User: A tyrosine on a strand, with two binder helices resting against it, marks this site on a bacterial VRR-NUC domain-containing protein.

The target sequence is: MAYIRESTIEKHLVAEVKKAGGIAYKFVSPGRRAVPDRLVLLPGGRAVFVECKPPGEKPRPEQLREHERLRALGFTVAVLDSKNIEGICRAYTFTDNHVG

The starting minibinder, 74 residues long, is: QNFSEKQLMSLAAIVFHENGVKDLDEAVKMMKDIGKVFNGEPMSDKKARRLSEKVLRDTGDMNLEELLEYLKKQ

The two are predicted to dock like this:
């Protein structure tokens, strides 16, 4: 097998978030597949909506529209297409999604 | 920086909706978990119940599109 499945990436995210003292809530919304896969809560008042994708895949237009709605409420939305969760860790504070 | 009470309620409304949480006792448990992780302090039972009741009352019958529009106005 030469690639990493989305489910493997998602499971890794959930495990690492739990180790960090956080919670990764799963969204199960039939007919609303555009919402991010997980809402990650981390200590220190950090929340990141995470869309998991197979490596190299981009969010679909419908997903991008939902991401924009969440960002308008002040939430960070990240796309995760590998087991490298460092970008999720750097989004620990809500203010970071507006300043870099 | 910690979430304001308004931001916390908005987050909880989305989480309750997407996970089908309609029961107040279940909502209170989840509200306390969200608050503890976010702000590092346990939320009192009284505060968690008050916030959860308001979220369920104000948003419990909305679909996601209605909910997101409502939250923008808050």
């Amino acid at each position: 097998m030469a690639y990493i499945r989305e489910s493997t990436i998602e499971k890794h995210l959930v495990a690492e978030v739990k180790k960090a003292g956080g919670i990764a809530y799963k969204f199960v919304s039939p007919g609303r597949r555009a919402v991010p896969d997980r809402l990650v809560l981390l200590p220190g008042g950090r929340a990141v909506f995470v869309e998991c994708k197979p490596p190299g895949e981009k969010p679909r237009p419908e997903q991008l529209r939902e991401h924009e709605r969440l960002r308008a409420l002040g939430f960070t939305v990240a796309v995760l297409d590998s087991k490298n969760i460092e970008g999720i860790c750097r989004a620990y504070t809500f203010t970071d999604n507006h300043v870099g | 920086q910690n979430f304001s009470e308004k931001q916390l309620m908005s987050l909880a409304a989305i989480v309750f909706h997407e996970n089908g949480v309609k029961d107040l006792d279940e909502a209170v448990k989840m509200m306390k978990d969200i608050g503890k992780v976010f702000n590092g302090e346990p939320m009192s039972d009284k505060k968690a119940r008050r916030l959860s009741e308001k979220v369920l009352r104000d948003t419990g019958d909305m679909n996601l599109e209605e909910l997101l529009e409502y939250l923008k106005k808050q």

How do they fit together?

Expert: All structures and outcomes here are computed, with a model's rating of the interface standing in for measurement. Binder helices 1 and 2 cover a largely nonpolar target surface that includes that tyrosine, Tyr25, along with Ile23, Phe27, Leu41, Phe49 and Phe75. Binder helix 4 reaches a more charged region around target Arg32 and Arg69.

User: Each round makes a replacement in the incumbent, the best binder so far. What does L64W do?

Expert: L64W is predicted to bind better and becomes the incumbent. On binder helix 4, Leu64 rests against target Arg32. Trp64 meets target Arg33, Val35 and Leu70 and forms a hydrogen bond with Glu66. A broad ring carrying an NH donor probably suits this mixture of nonpolar and charged neighbors.

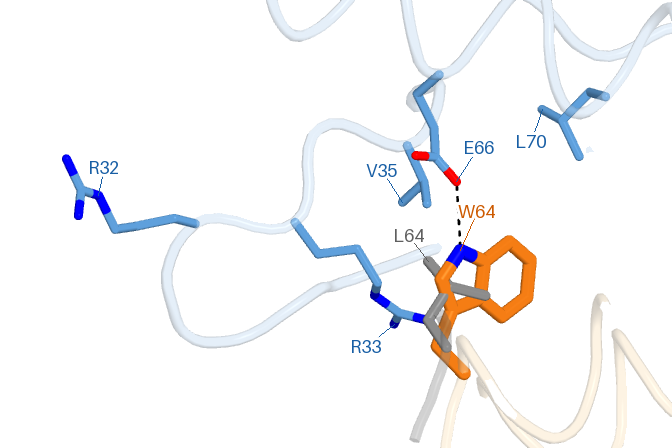
L64W beside target Arg32, Arg33, Val35, Glu66 and Leu70, with the old side chain gray, the new one orange and target residues blue. Each close-up shows one of several predicted models, with close polar atoms joined by dashes; the discussion ignores those that don't recur across predictions.

User: What about F38L, on helix 2?

Expert: F38L comes out ahead in the prediction and is carried forward. Both side chains touch target Gly45 and Arg46. Leucine adds contact with target Leu41 and keeps a backbone hydrogen bond to Gly45, though one to Gly44 disappears. The smaller, branched side chain may settle more easily beside this target loop.

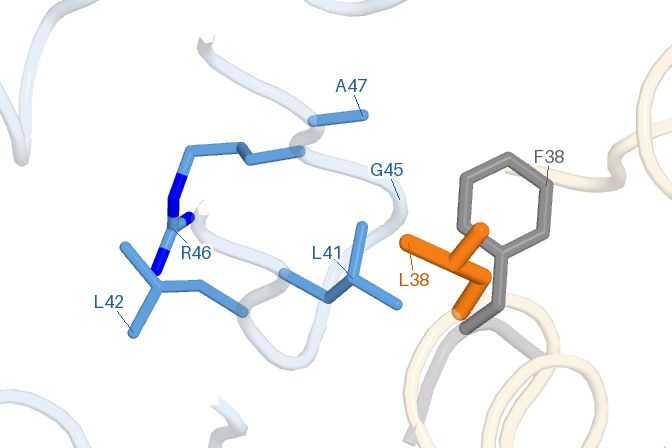
F38L with target Leu41, Gly45 and Arg46.

User: And L38M at the same position?

Expert: L38M is about level by the score, so Leu38 stays. Methionine reproduces the contacts with target Leu41, Gly45 and Arg46, including the backbone hydrogen bond. Either aliphatic side chain apparently fills this space adequately.

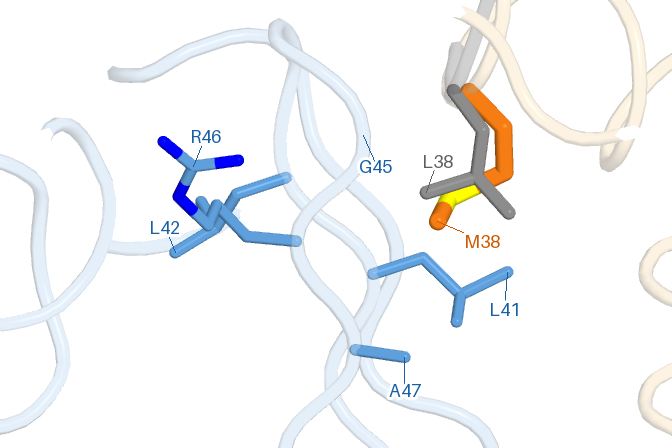
L38M with target Leu41, Gly45 and Arg46.

User: How does E18N fare on helix 1?

Expert: E18N is predicted to diminish binding. Binder Glu18 lies against target Phe27. Asn18 keeps that contact and adds hydrogen bonds with target Ser29 and Arg32, while binder Phe3 loses touch with target Ala47. The local contacts look richer, so they do not explain the loss.

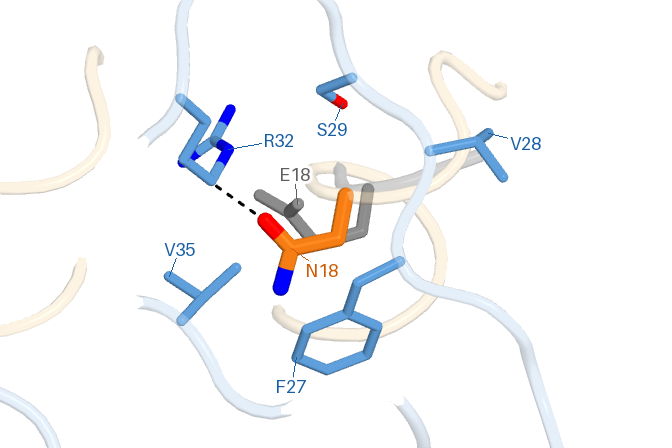
E18N near target Phe27, Ser29 and Arg32.

User: What happens with D33Y?

Expert: D33Y brings a large predicted loss. Asp33, on binder helix 2, only grazes target Ile23 and Tyr25. The new tyrosine presses against Ile23, but binder Val37 loses its own contact there, and binder Trp64 loses one with target Arg32. The bulky ring may displace a useful neighbor and shift the binder.

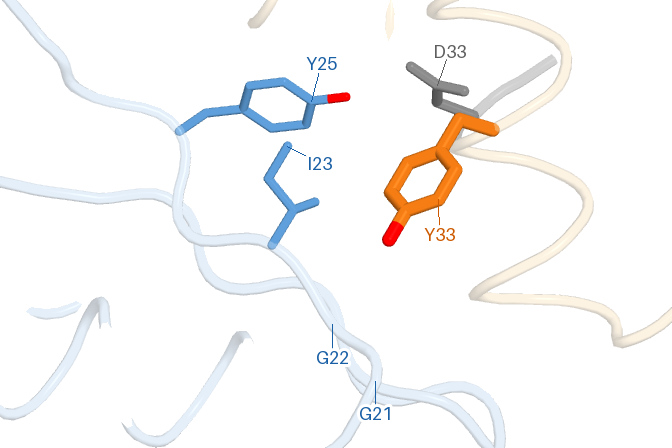
D33Y near target Gly21, Gly22, Ile23 and Tyr25.

User: What about F3D, in the binder's opening loop?

Expert: F3D leaves predicted binding about the same and is not kept. Phe3 touches target Gly45 and Ala47, whereas aspartate finds no lasting partner. Elsewhere, binder Gln7 gains a hydrogen bond to the target Gly45 backbone, and binder Leu11 reaches target Leu41. These may compensate, or the ring may contribute little to begin with.

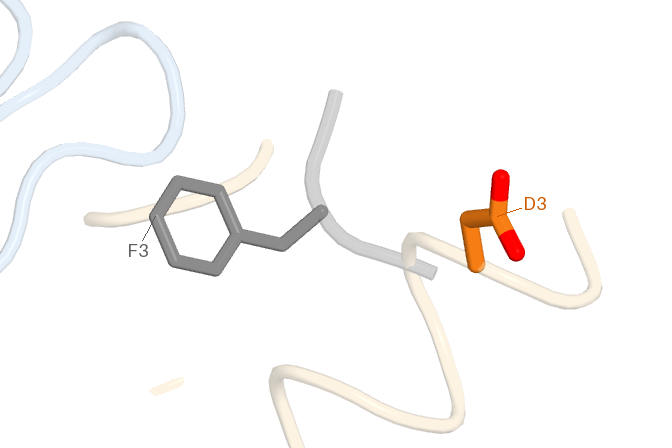
F3D, with the old binder laid onto the new pose and no target residue close enough to draw.

User: What does L68E do on helix 4?

Expert: L68E is inferior by the score. Binder Leu68 sits loosely among target Glu66, Arg69, Leu70 and Leu73. Glutamate forms a salt bridge with Arg69 but also approaches the negative Glu66. Repulsion and the loss of nonpolar bulk plausibly outweigh the new pairing.

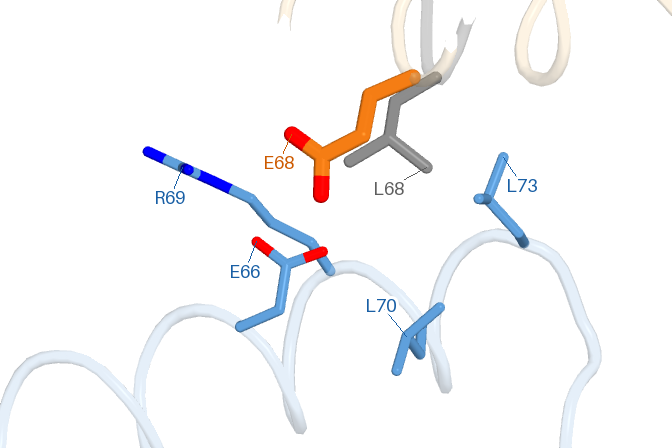
L68E among target Glu66, Arg69, Leu70 and Leu73.

User: And V37S, on helix 2?

Expert: V37S is predicted to bind far worse. Binder Val37 nestles against target Ile23, Leu41 and Leu42, and serine retains only the Leu41 contact. A small polar side chain probably leaves this hydrophobic stretch of strands poorly covered.

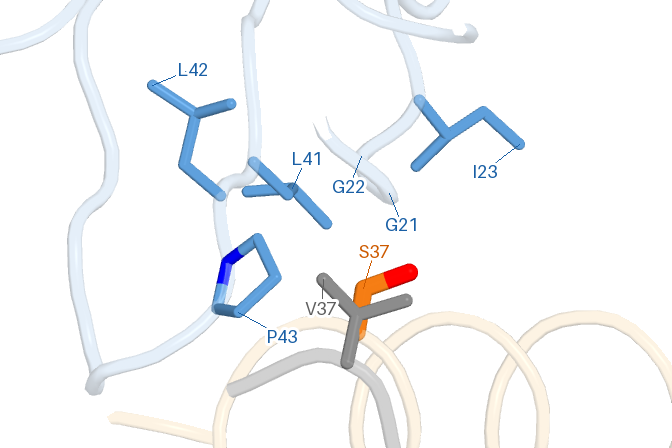
V37S with target Ile23, Leu41, Leu42 and Pro43.

User: How does I34L compare, one helical turn away?

Expert: I34L comes out behind in the prediction. Both isomers contact target Tyr25 and Leu41, but binder Trp64 loses target Arg32, and binder Glu65 moves near the like-charged target Glu66. The different branching may alter how the whole binder sits, even with the same local partners.

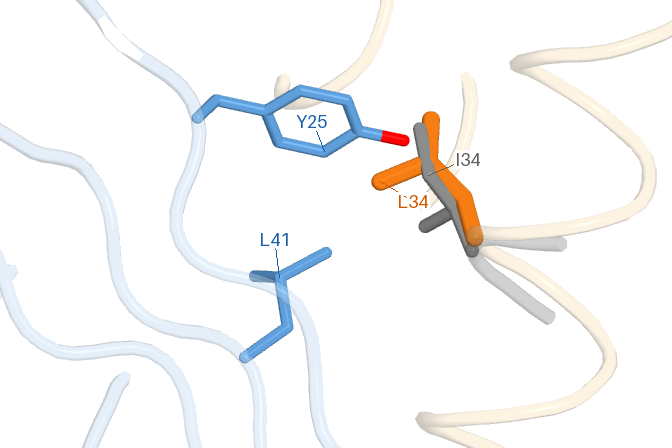
I34L against target Tyr25 and Leu41.

User: What comes of Q7R, on helix 1?

Expert: Q7R makes no appreciable difference to the prediction, and the incumbent stands. Binder Gln7 has no consistent partner in this comparison, and arginine merely brushes target Asp96. The charges are complementary, but no salt bridge appears.

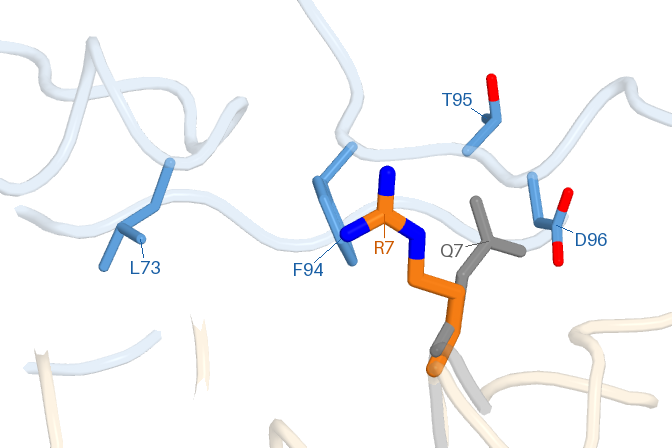
Q7R near target Leu73, Phe94, Thr95 and Asp96.

User: What about V15M, further along that helix?

Expert: V15M gives a predicted loss. Binder Val15 touches target Tyr25, and methionine extends to Phe27 and Leu39 as well. However, binder Ile34 parts from target Tyr25, binder Leu11 from target Ala47, and binder Lys72 from target Leu73. The longer chain seems to win its contacts at the expense of other packing.

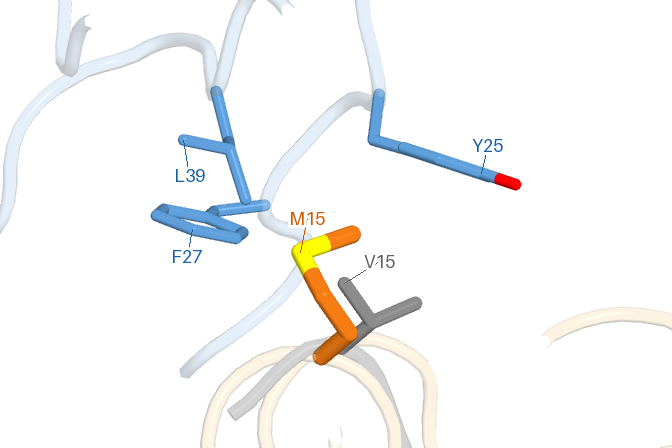
V15M with target Tyr25, Phe27 and Leu39.

User: How does F3V fare?

Expert: F3V is predicted to boost binding and joins Trp64 and Leu38 in the incumbent. Valine keeps the contact with target Gly45 and gives up the one with Ala47. A compact nonpolar residue may suit this binder loop better than a large ring or a charge, though the contacts alone do not account for the gain.

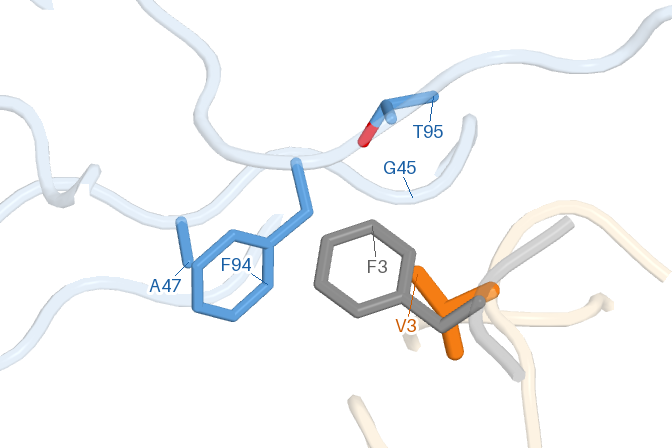
F3V near target Gly45, Ala47, Phe94 and Thr95.

User: What does E18F do?

Expert: E18F roughly ties with the new incumbent by the score, so binder Glu18 remains. Phenylalanine still meets target Phe27 and adds Val35, but the backbone hydrogen bond with target Ser29 goes. Extra nonpolar contact may offset the lost polar one.

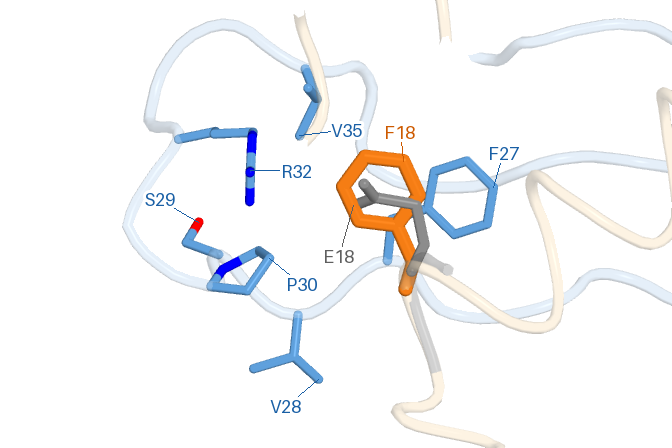
E18F near target Phe27, Ser29 and Val35.

User: And E65D, on helix 4?

Expert: E65D is neutral in the prediction and is not adopted. Both acids form a salt bridge with target Arg69. The long, flexible arginine can presumably accommodate a partner that is one carbon shorter.

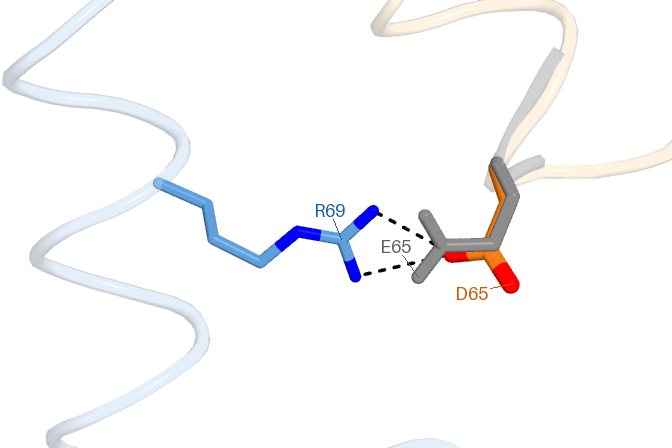
E65D beside target Arg69.

User: What happens with N19Y, on helix 1?

Expert: N19Y is predicted to bind about as well as the incumbent, which stays. Binder Asn19 has only glancing contact with target Lys26. Tyrosine lies against target Tyr25 and hydrogen bonds to the Lys26 backbone. Why these additions bring no benefit is unclear from the contacts.

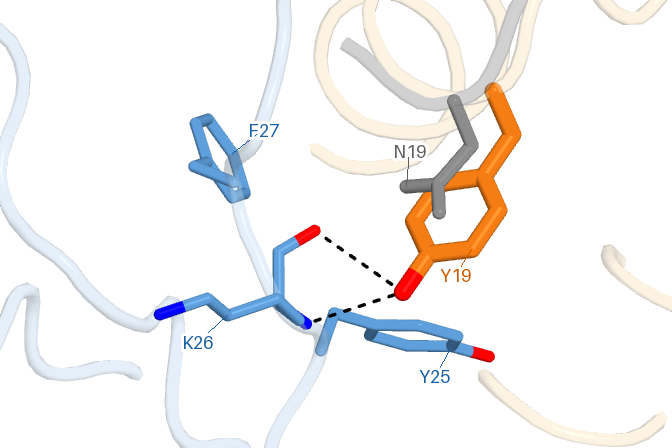
N19Y with target Tyr25, Lys26 and Phe27.

User: How about L11I, on the same helix?

Expert: L11I leaves the score essentially unchanged, so binder Leu11 is retained. Leucine contacts target Ala47 and Phe75, while isoleucine contacts target Leu41 and Phe75. This part of the hydrophobic surface seems to accept either shape.

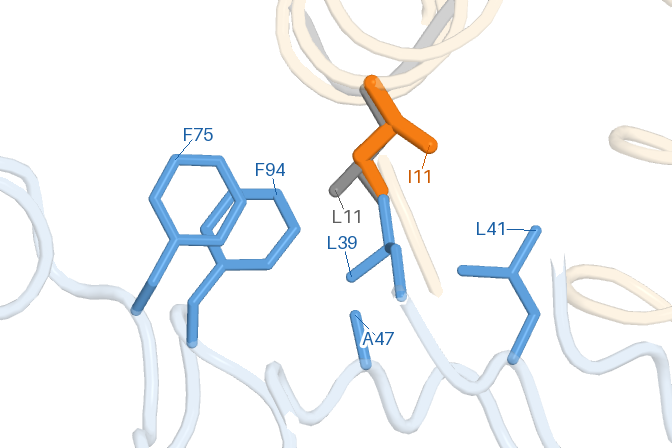
L11I among target Leu39, Leu41, Ala47, Phe75 and Phe94.

User: What does L68A do?

Expert: L68A falls far behind in the prediction. Binder Leu68 lightly touches target Glu66, Arg69, Leu70 and Leu73, whereas alanine rests against Arg69 alone. Since glutamate also loses ground here, leucine's nonpolar bulk probably matters more than its loose contacts suggest, perhaps by shielding the target helix or supporting the binder's own.

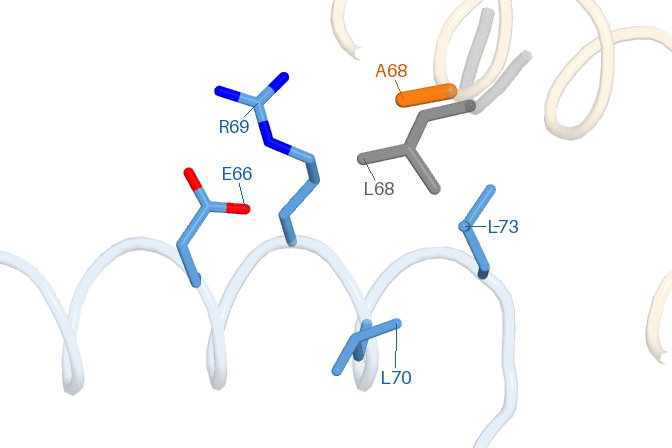
L68A among target Glu66, Arg69, Leu70 and Leu73.

User: And I34R?

Expert: I34R is far inferior by the score. Binder Ile34 sits on target Tyr25 and Leu41, but the arginine variant cannot be placed reliably, so its contacts are unknown. A long, charged side chain is likely a poor match for a nonpolar spot where even leucine brings a predicted loss.

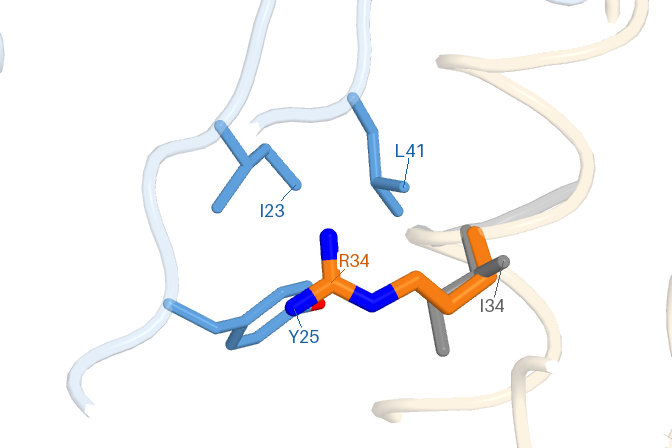
I34R, with the variant laid onto the earlier design's pose, near target Ile23, Tyr25 and Leu41.

User: Which design ranks highest overall?

Expert: It is the one carrying F3V, F38L and L64W. It is predicted to bind far better than the start, and its interface is modelled with confidence.

Its sequence is: QNVSEKQLMSLAAIVFHENGVKDLDEAVKMMKDIGKVLNGEPMSDKKARRLSEKVLRDTGDMNWEELLEYLKKQ

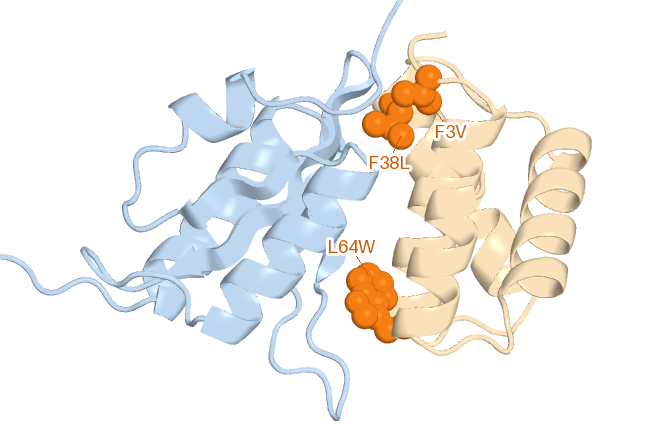
The whole final complex, with the target pale blue, the binder pale orange and the side chains that differ from the start as orange spheres.

User: What does this target want from a binder?

Expert: The predictions favor closely fitted nonpolar side chains over the target strands bearing Ile23, Tyr25 and Leu41. On the binder, that means the beta-branched Val15, Ile34 and Val37, with leucine or methionine at position 38 and leucine or isoleucine at 11. Binder Ile14 and Met30 also line the interface, though no round varies them, and valine is the preferred residue of those compared at loop position 3.

On binder helix 4, the predictions favor tryptophan at 64, spanning target Val35 and Leu70 while hydrogen bonding to Glu66, together with leucine at 68. Either acid at binder position 65 pairs with target Arg69.

They disfavor polar or charged replacements at binder positions 34 and 37, altered branching at 34, added bulk at 15 or 33, asparagine at 18, and a small or acidic residue at 68. Extra contacts alone do not reliably bring a predicted gain, especially when they disturb packing already in place.